# An antibody Fv against an immunity protein 45 domain

We began with an antibody Fv that sat mostly on the loops of its target, an immunity protein 45 domain-containing protein from Oscillospiraceae. Every structure and binding verdict here was computed rather than measured.

The starting design: VH: QVQLVQSGAEVKKPGASVKVSCKASGYTDDKDLDNWMRQAPGQGLEWMGWIRLGNGLTKYADKFQGRVTFTLDTSISTAYMELSRLRSDDTAVYYCARFDEEIQTFLYWGQGTLVTVSS VL: DVVMTQSPLSLPVTLGQPASISCRSSQSLEDGNGDNRLHWYLQKPGQSPQLLIYKASNRLSGVPDRFSGSGSGTDFTLKISRVEAEDVGVYYCMQLLTAPATFGQGTKLEIK

The target: MKLTDCPKPHLYRGTVLRFIGTYPFDKEYVDFMICEYHSAKEDRCPLALYCVSGYHAGYLEYVFPKEAQAEDAVAISTEWLKESWQTKVYDGCTANKVTVIG

The predicted pose of the binder on its target:
Amino acid sequence: MKLTDCPKPHLYRGTVLRFIGTYPFDKEYVDFMICEYHSAKEDRCPLALYCVSGYHAGYLEYVFPKEAQAEDAVAISTEWLKESWQTKVYDGCTANKVTVIG
Amino acid sequence: QVQLVQSGAEVKKPGASVKVSCKASGYTDDKDLDNWMRQAPGQGLEWMGWIRLGNGLTKYADKFQGRVTFTLDTSISTAYMELSRLRSDDTAVYYCARFDEEIQTFLYWGQGTLVTVSS
Amino acid sequence: DVVMTQSPLSLPVTLGQPASISCRSSQSLEDGNGDNRLHWYLQKPGQSPQLLIYKASNRLSGVPDRFSGSGSGTDFTLKISRVEAEDVGVYYCMQLLTAPATFGQGTKLEIK
């Protein structure tokens, strides 16, 4: 389902977000997975996006800021992600073109 | 603001290698890419590839795969491009450029490094 | 690879007159955000390329307002409303929707 249609208030580790990539990615499906991320810096969200598709698989793409974390959960707020996808996460497509894959 | 300063011109013989440096002031964002282009005399621009500053991931244009290597020395904010097994048609000005995520293109360019390959 | 085709390749212009450069891509440059990943550069004699217009129509801060970009999909245009002597050089369109980055052949603008 599209990110904008996702009814879940929280997105947990293992959630995959699929979209059509732009430079530096090739123009094809790109998959970012929500993963645990342990930074040496404190006061960070313990979650990040890793690419899990294609040539870029295995690489860290985005470290979530603290405000992206859902209240009282180790999860990303779906509402934050809908609002912030284009402006903070990936400036290659709107959130309604991102597919949530469980 | 980013300023990119490249190493000086080089003259090489066929079969040798060249390593061009690109030193950045203000080199701080792990998501930034250093990109490499070249321009043969009187010709247009040709993309060679990129290196991601935060993780060292590289992508090379197919034409250069196996001959080019990009590396980083983050302690001195410097990227390197090494091209091996040089041929006379590798004579060109080599540019580094910074991909800017906000405008989604190459915003800052180095001054260029002329590499001349002749016997 | 996306092929970029510029016309004209040579553009002699009288000072103070308008100039127009066309760029065509072999496939749409529109991304999933509706932006066109087409950019215009000027390379003045002896210099590195410098960015003028990004994402088809956005003028970089500090670029004179006589420069404008337009177009979408596969057809793009750079216009100079009144050519000045400092505008001499080679103009390149470049797509950066996908790797490899690809450039047009260049348009050499000269004062006649």

With each chain numbered sequentially, target Tyr23 lay in the middle, surrounded by residues from both antibody chains. Heavy CDR2 reached target Tyr55, Tyr59 and Glu61, while light CDR1 met the stretch around target Asp91. Each mutant was built on and compared with the best design so far, which we'll call the working design.

## Serine in place of light Glu30

Let's talk about serine at light position 30, in CDR1, where glutamate made no lasting target contact. Predicted binding stayed about the same. Serine found no partner either, and we kept glutamate.

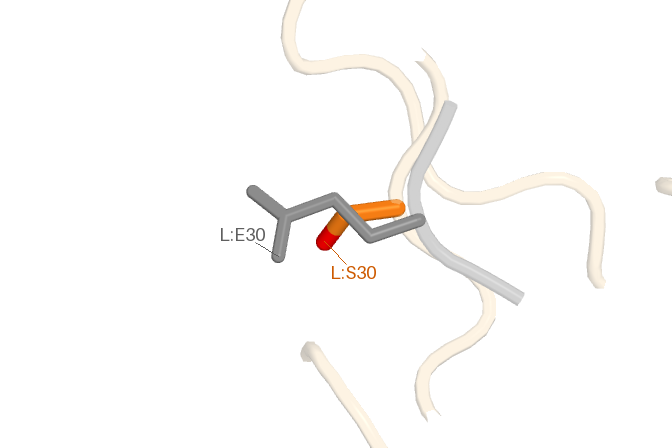
Serine (orange) in place of light Glu30 (gray), with no target residue (blue in these close-ups) near enough to draw. Here and below, any dashes link polar atoms that lie close in one sampled model; only those that persist from model to model count as bonds in the text.

## Isoleucine in place of heavy Leu33

This CDR1 leucine rested against target Pro24. Applied to this binder, isoleucine was predicted to be neutral, and we left it out. It held the same contact, as a similarly sized hydrophobic residue might.

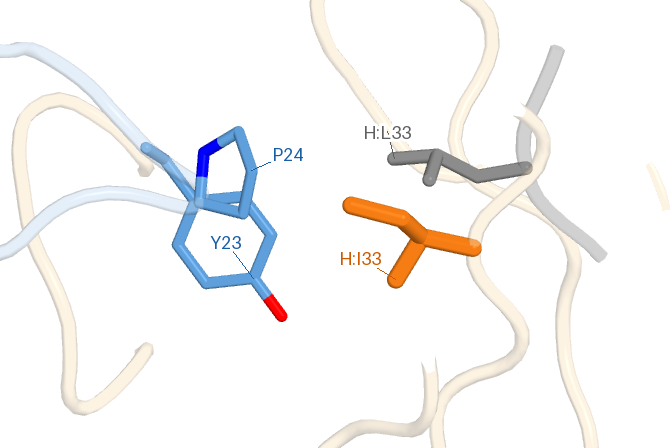
Isoleucine in place of heavy Leu33, with target Tyr23 and Pro24.

## Isoleucine in place of heavy Leu57, phenylalanine in place of light Leu97

Heavy Leu57, in CDR2, touched target Tyr55 and Tyr59. Light Leu97, in CDR3, touched target Thr22 and Lys27 and shared a backbone hydrogen bond with Tyr23. Against the working design, the pair likely lost on binding. Isoleucine gave up both tyrosines and phenylalanine gave up Lys27, so either could have been responsible.

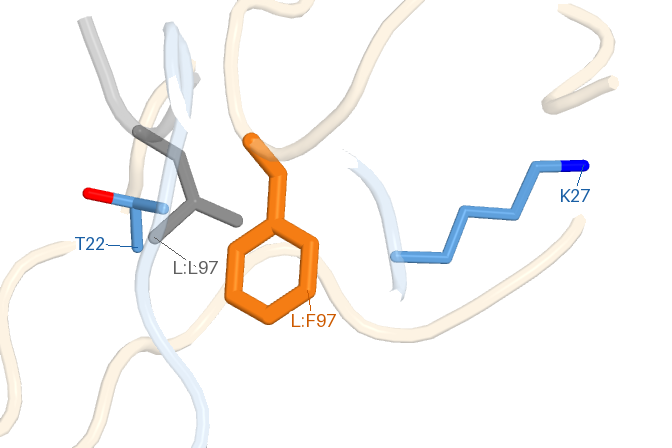
Phenylalanine in place of light Leu97, with target Thr22 and Lys27.

## Aspartate in place of light Asn33

This CDR1 asparagine hydrogen-bonded to target Gln86 and the Gly92 backbone, and touched Cys93. Aspartate rendered the modelled binder less sticky. It kept the Gln86 bond but traded Gly92 for Thr94. Perhaps added negative charge was unwelcome near target Asp91.

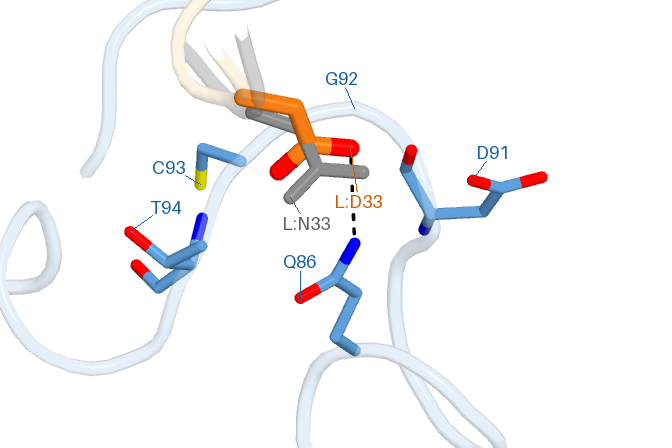
Aspartate in place of light Asn33, with target Gln86 and Asp91 through Thr94.

## Tyrosine in place of light Leu97

Let's turn to tyrosine at the leucine that lay against target Thr22 and Lys27. It hurt predicted binding. As in the phenylalanine mutant, the Lys27 contact disappeared, along with heavy Thr58's bond to target Tyr55. An aromatic ring here may have shifted the fit.

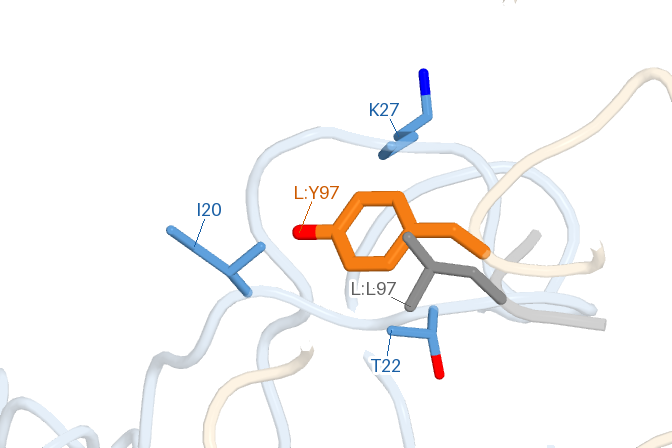
Tyrosine in place of light Leu97, with target Ile20, Thr22 and Lys27.

## Phenylalanine in place of light Asn33

We returned to the asparagine that bonded to target Gln86 and Gly92. Here, phenylalanine was predicted to be highly detrimental. No reliable bound arrangement emerged, possibly because the ring was too bulky for this polar spot.

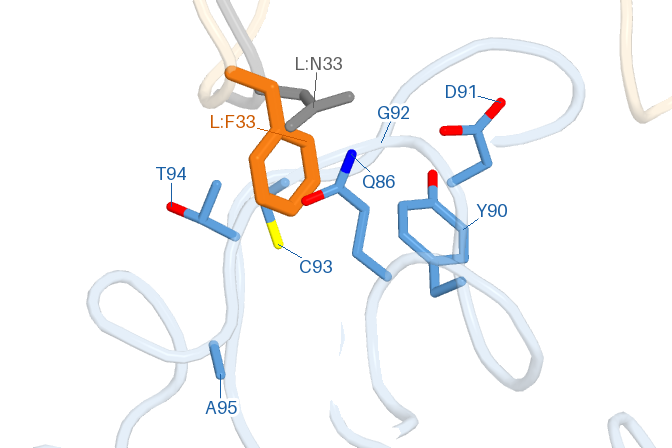
Phenylalanine in place of light Asn33, overlaid on the earlier pose, with target Gln86 and Tyr90 through Ala95.

## Serine in place of light Ala99

This CDR3 alanine leaned on target Tyr23. Against the working design, serine likely won on binding by a wide margin, and we carried it forward. It retained Tyr23 and hydrogen-bonded to target Asp26 through both side chain and backbone, while light Asn33 gained a bond to target Asp91. A small hydroxyl plausibly gave Asp26 a partner without crowding the tyrosine.

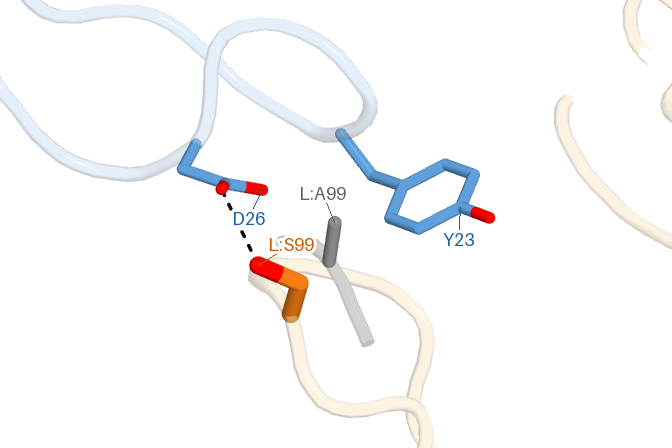
Serine in place of light Ala99, with target Tyr23 and Asp26.

## Glycine in place of heavy Lys59, tyrosine in place of light Leu96

The CDR2 lysine formed a salt bridge with target Asp26, and the CDR3 leucine touched target Tyr23. Together, the substitutions left the binder far less sticky in the prediction, with no trustworthy placement. Lost charge pairing, crowding or both could explain that.

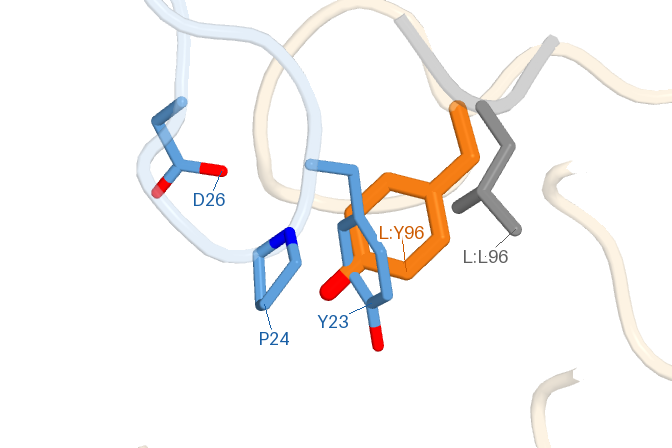
Tyrosine in place of light Leu96, overlaid on the earlier pose, with target Tyr23, Pro24 and Asp26.

## Threonine in place of light Leu96

Now let's consider threonine at that same leucine beside target Tyr23. It hurt predicted binding badly. Threonine still reached the ring, but neighboring contacts rearranged. A shorter, more polar residue probably lined the pocket less well.

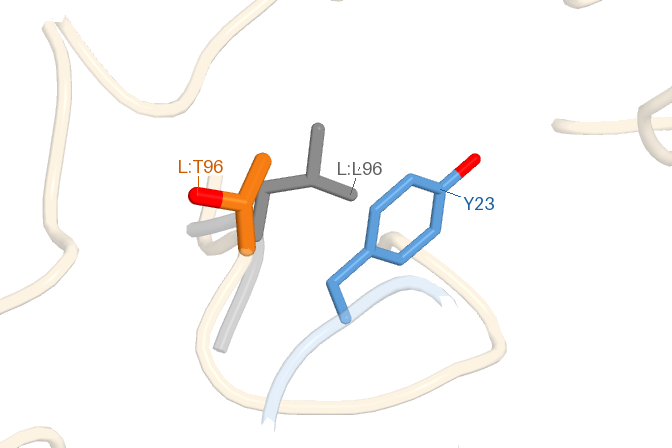
Threonine in place of light Leu96, with target Tyr23.

## Leucine in place of heavy Asn35

This CDR1 asparagine hydrogen-bonded to target Tyr23. Applied to this binder, leucine was predicted to be very damaging, and the complex became uncertain. Leucine's side chain cannot hydrogen-bond, which suggested the tyrosine needed a polar partner.

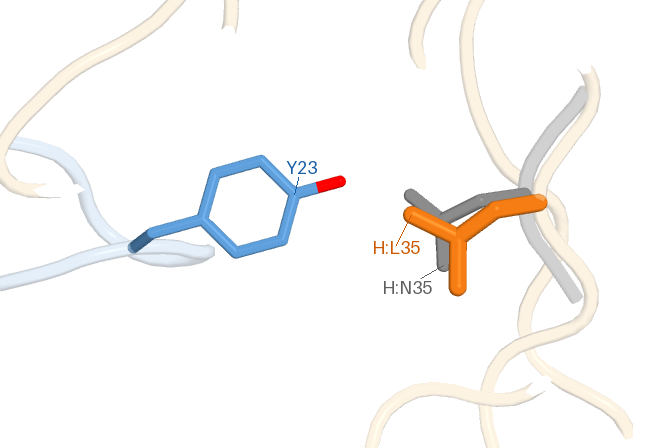
Leucine in place of heavy Asn35, overlaid on the earlier pose, with target Tyr23.

## Serine in place of light Asn33, threonine in place of light Ser99

By now the asparagine bonded to target Gln86 and Asp91, and light Ser99 to target Asp26. Against the working design, this mutant likely tied on binding, and it was not adopted. Light Ser33 lost those bonds but still touched target Gln86 and Cys93, while threonine preserved the Asp26 bonds. Small, uncharged polar residues seemed tolerable, at least together.

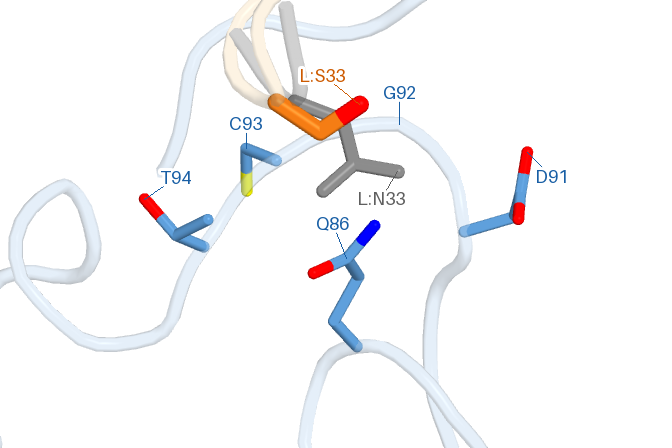
Serine in place of light Asn33, with target Gln86 and Asp91 through Thr94.

## Glutamate in place of light Arg37

This CDR1 arginine lay against target Thr22 and bonded to the Asp91 backbone. Glutamate made the modelled binder less sticky. It only grazed Thr22 and lost the bond, presumably lacking arginine's reach and donor groups.

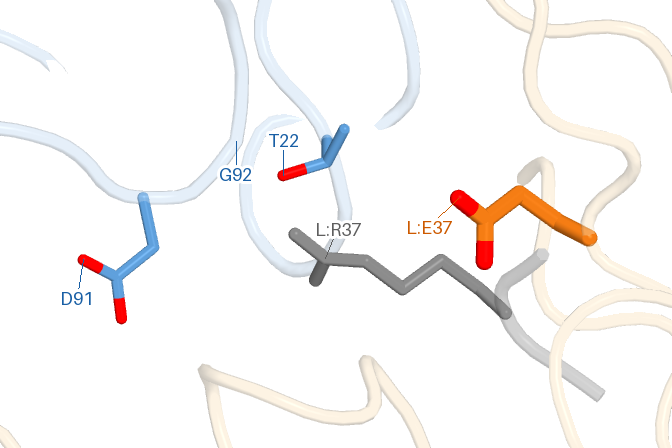
Glutamate in place of light Arg37, with target Thr22, Asp91 and Gly92.

## Tyrosine in place of light Arg37, asparagine in place of light Ser99

Let's take these together: the arginine had engaged target Thr22 and Asp91, the serine target Asp26. The pair sharply reduced predicted binding. With no dependable structure, we could not say which substitution mattered.

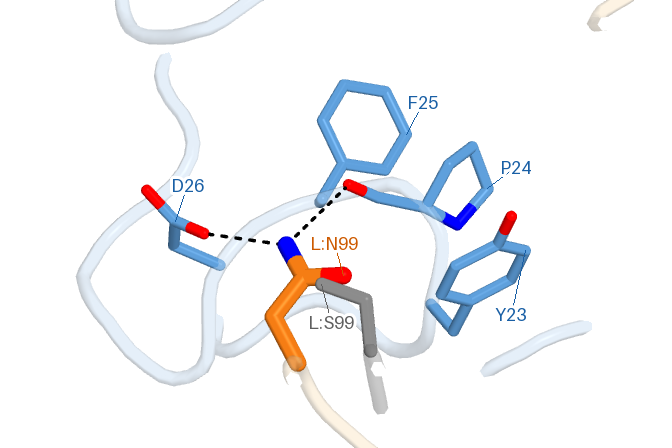
Asparagine in place of light Ser99, with target Tyr23 through Asp26.

## Tyrosines in place of heavy Arg52 and light Leu96

The CDR2 arginine bonded to target His56, touched Tyr59 and formed a salt bridge with Glu61. The leucine bordered target Tyr23. In this binder, the two tyrosines were predicted to be strongly detrimental. No convincing complex formed, perhaps through a missing salt bridge or a crowded pocket.

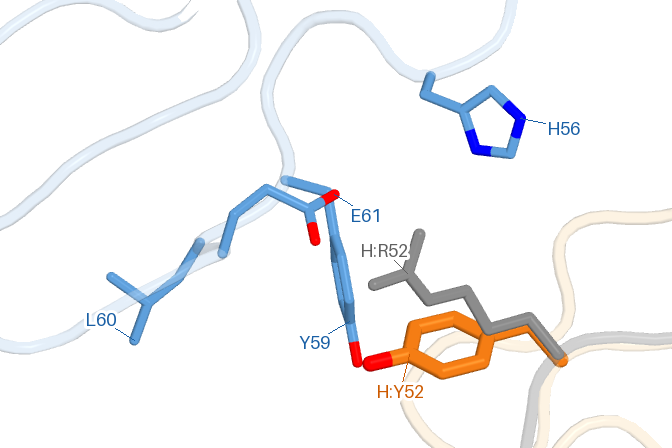
Tyrosine in place of heavy Arg52, overlaid on the earlier pose, with target His56, Tyr59 and Glu61.

## Asparagine in place of light Arg37

Again we changed the arginine that spanned target Thr22 and Asp91. Against the working design, asparagine likely lost heavily on binding. It merely brushed Thr22 and missed Asp91. Since glutamate had also fallen short, lost reach seemed a better explanation than repulsion alone, though the contacts did not settle why asparagine cost more.

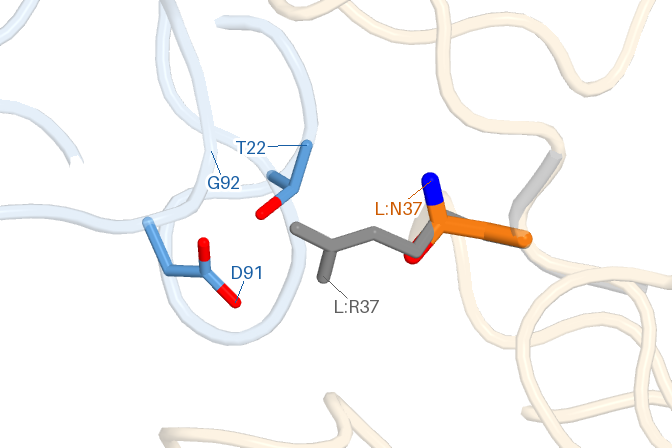
Asparagine in place of light Arg37, with target Thr22, Asp91 and Gly92.

## Aspartate in place of heavy Phe99, serine in place of light Arg37

The CDR3 phenylalanine pressed against target Tyr23, while the arginine held target Thr22 and Asp91. The pair rendered the binder much less sticky by prediction, and its position was unresolved. Charge in the tyrosine's pocket and the loss of arginine's reach were both plausible causes.

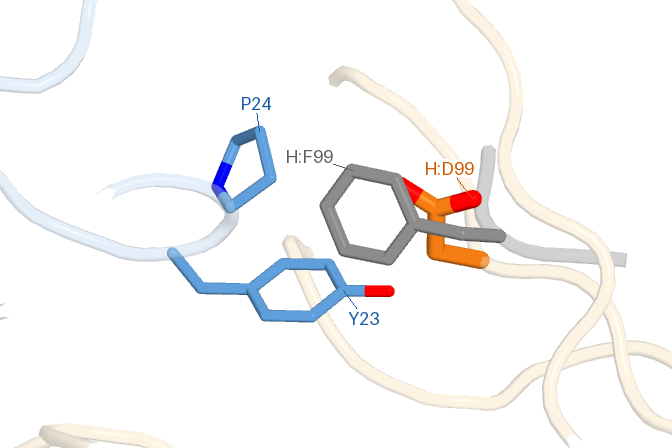
Aspartate in place of heavy Phe99, with target Tyr23 and Pro24.

## Isoleucine in place of heavy Leu33, methionine in place of heavy Asn55

Let's talk about replacing both the leucine on target Pro24 and the CDR2 asparagine on target Tyr59. This helped predicted binding, and both substitutions entered the working design. Isoleucine touched target Tyr23 as well as Pro24. Methionine lay across target Gly58 and Tyr59, and the backbone at heavy positions 52, 53 and 55 gained bonds to Tyr59. Its flexible, nonpolar chain may have seated the loop better. Isoleucine alone had been neutral, but in an earlier design, so the credit stayed with the pair.

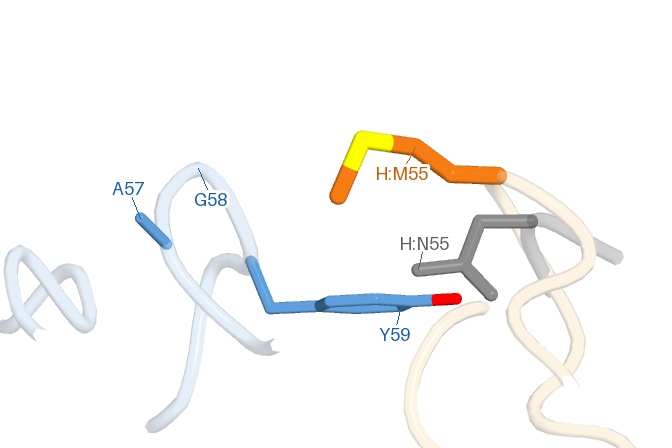
Methionine in place of heavy Asn55, with target Ala57, Gly58 and Tyr59.

## Leucine in place of heavy Ile103

This CDR3 isoleucine had no consistent target contact. Applied here, leucine was predicted to be neutral for binding. It did not engage the target either, and isoleucine stayed.

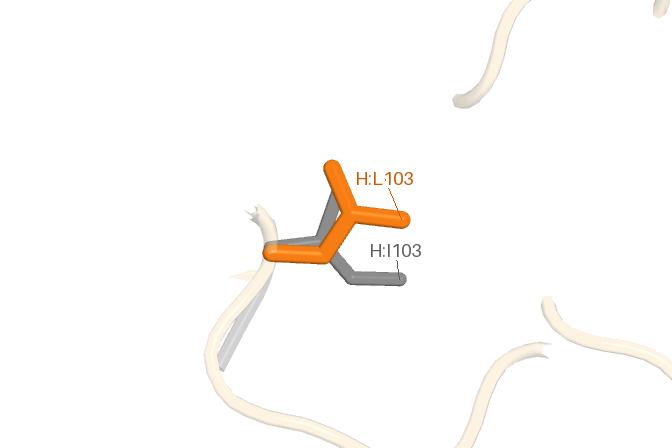
Leucine in place of heavy Ile103, with no target residue near enough to draw.

## What this target wanted

The best design overall carried light Ser99, heavy Ile33 and heavy Met55, and was predicted to bind far better than the start.

Its sequence: VH: QVQLVQSGAEVKKPGASVKVSCKASGYTDDKDIDNWMRQAPGQGLEWMGWIRLGMGLTKYADKFQGRVTFTLDTSISTAYMELSRLRSDDTAVYYCARFDEEIQTFLYWGQGTLVTVSS VL: DVVMTQSPLSLPVTLGQPASISCRSSQSLEDGNGDNRLHWYLQKPGQSPQLLIYKASNRLSGVPDRFSGSGSGTDFTLKISRVEAEDVGVYYCMQLLTSPATFGQGTKLEIK

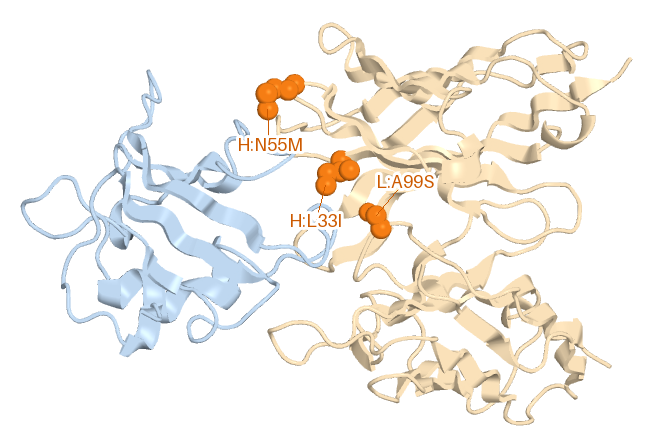
The final complex, with the target pale blue, the binder pale orange and the side chains changed from the start as orange spheres.

The predictions favored a hydrophobic pocket around target Tyr23, lined by heavy Ile33, Trp50 and Phe99 and light Leu96, with heavy Asn35 as its polar partner. Beside it, they favored a small hydroxyl residue at light 99 for target Asp26, and a long donor, light Arg37, for the target Asp91 backbone. Heavy Met55, gained alongside Ile33, covered target Tyr59. Heavy Arg52 and Lys59 paired with target Glu61 and Asp26, though neither was tested alone.

The same predictions argued against aromatic rings at light 33 and 97, acids at light 33 and 37, shorter residues at light 37 and 96, and a nonpolar residue at heavy 35.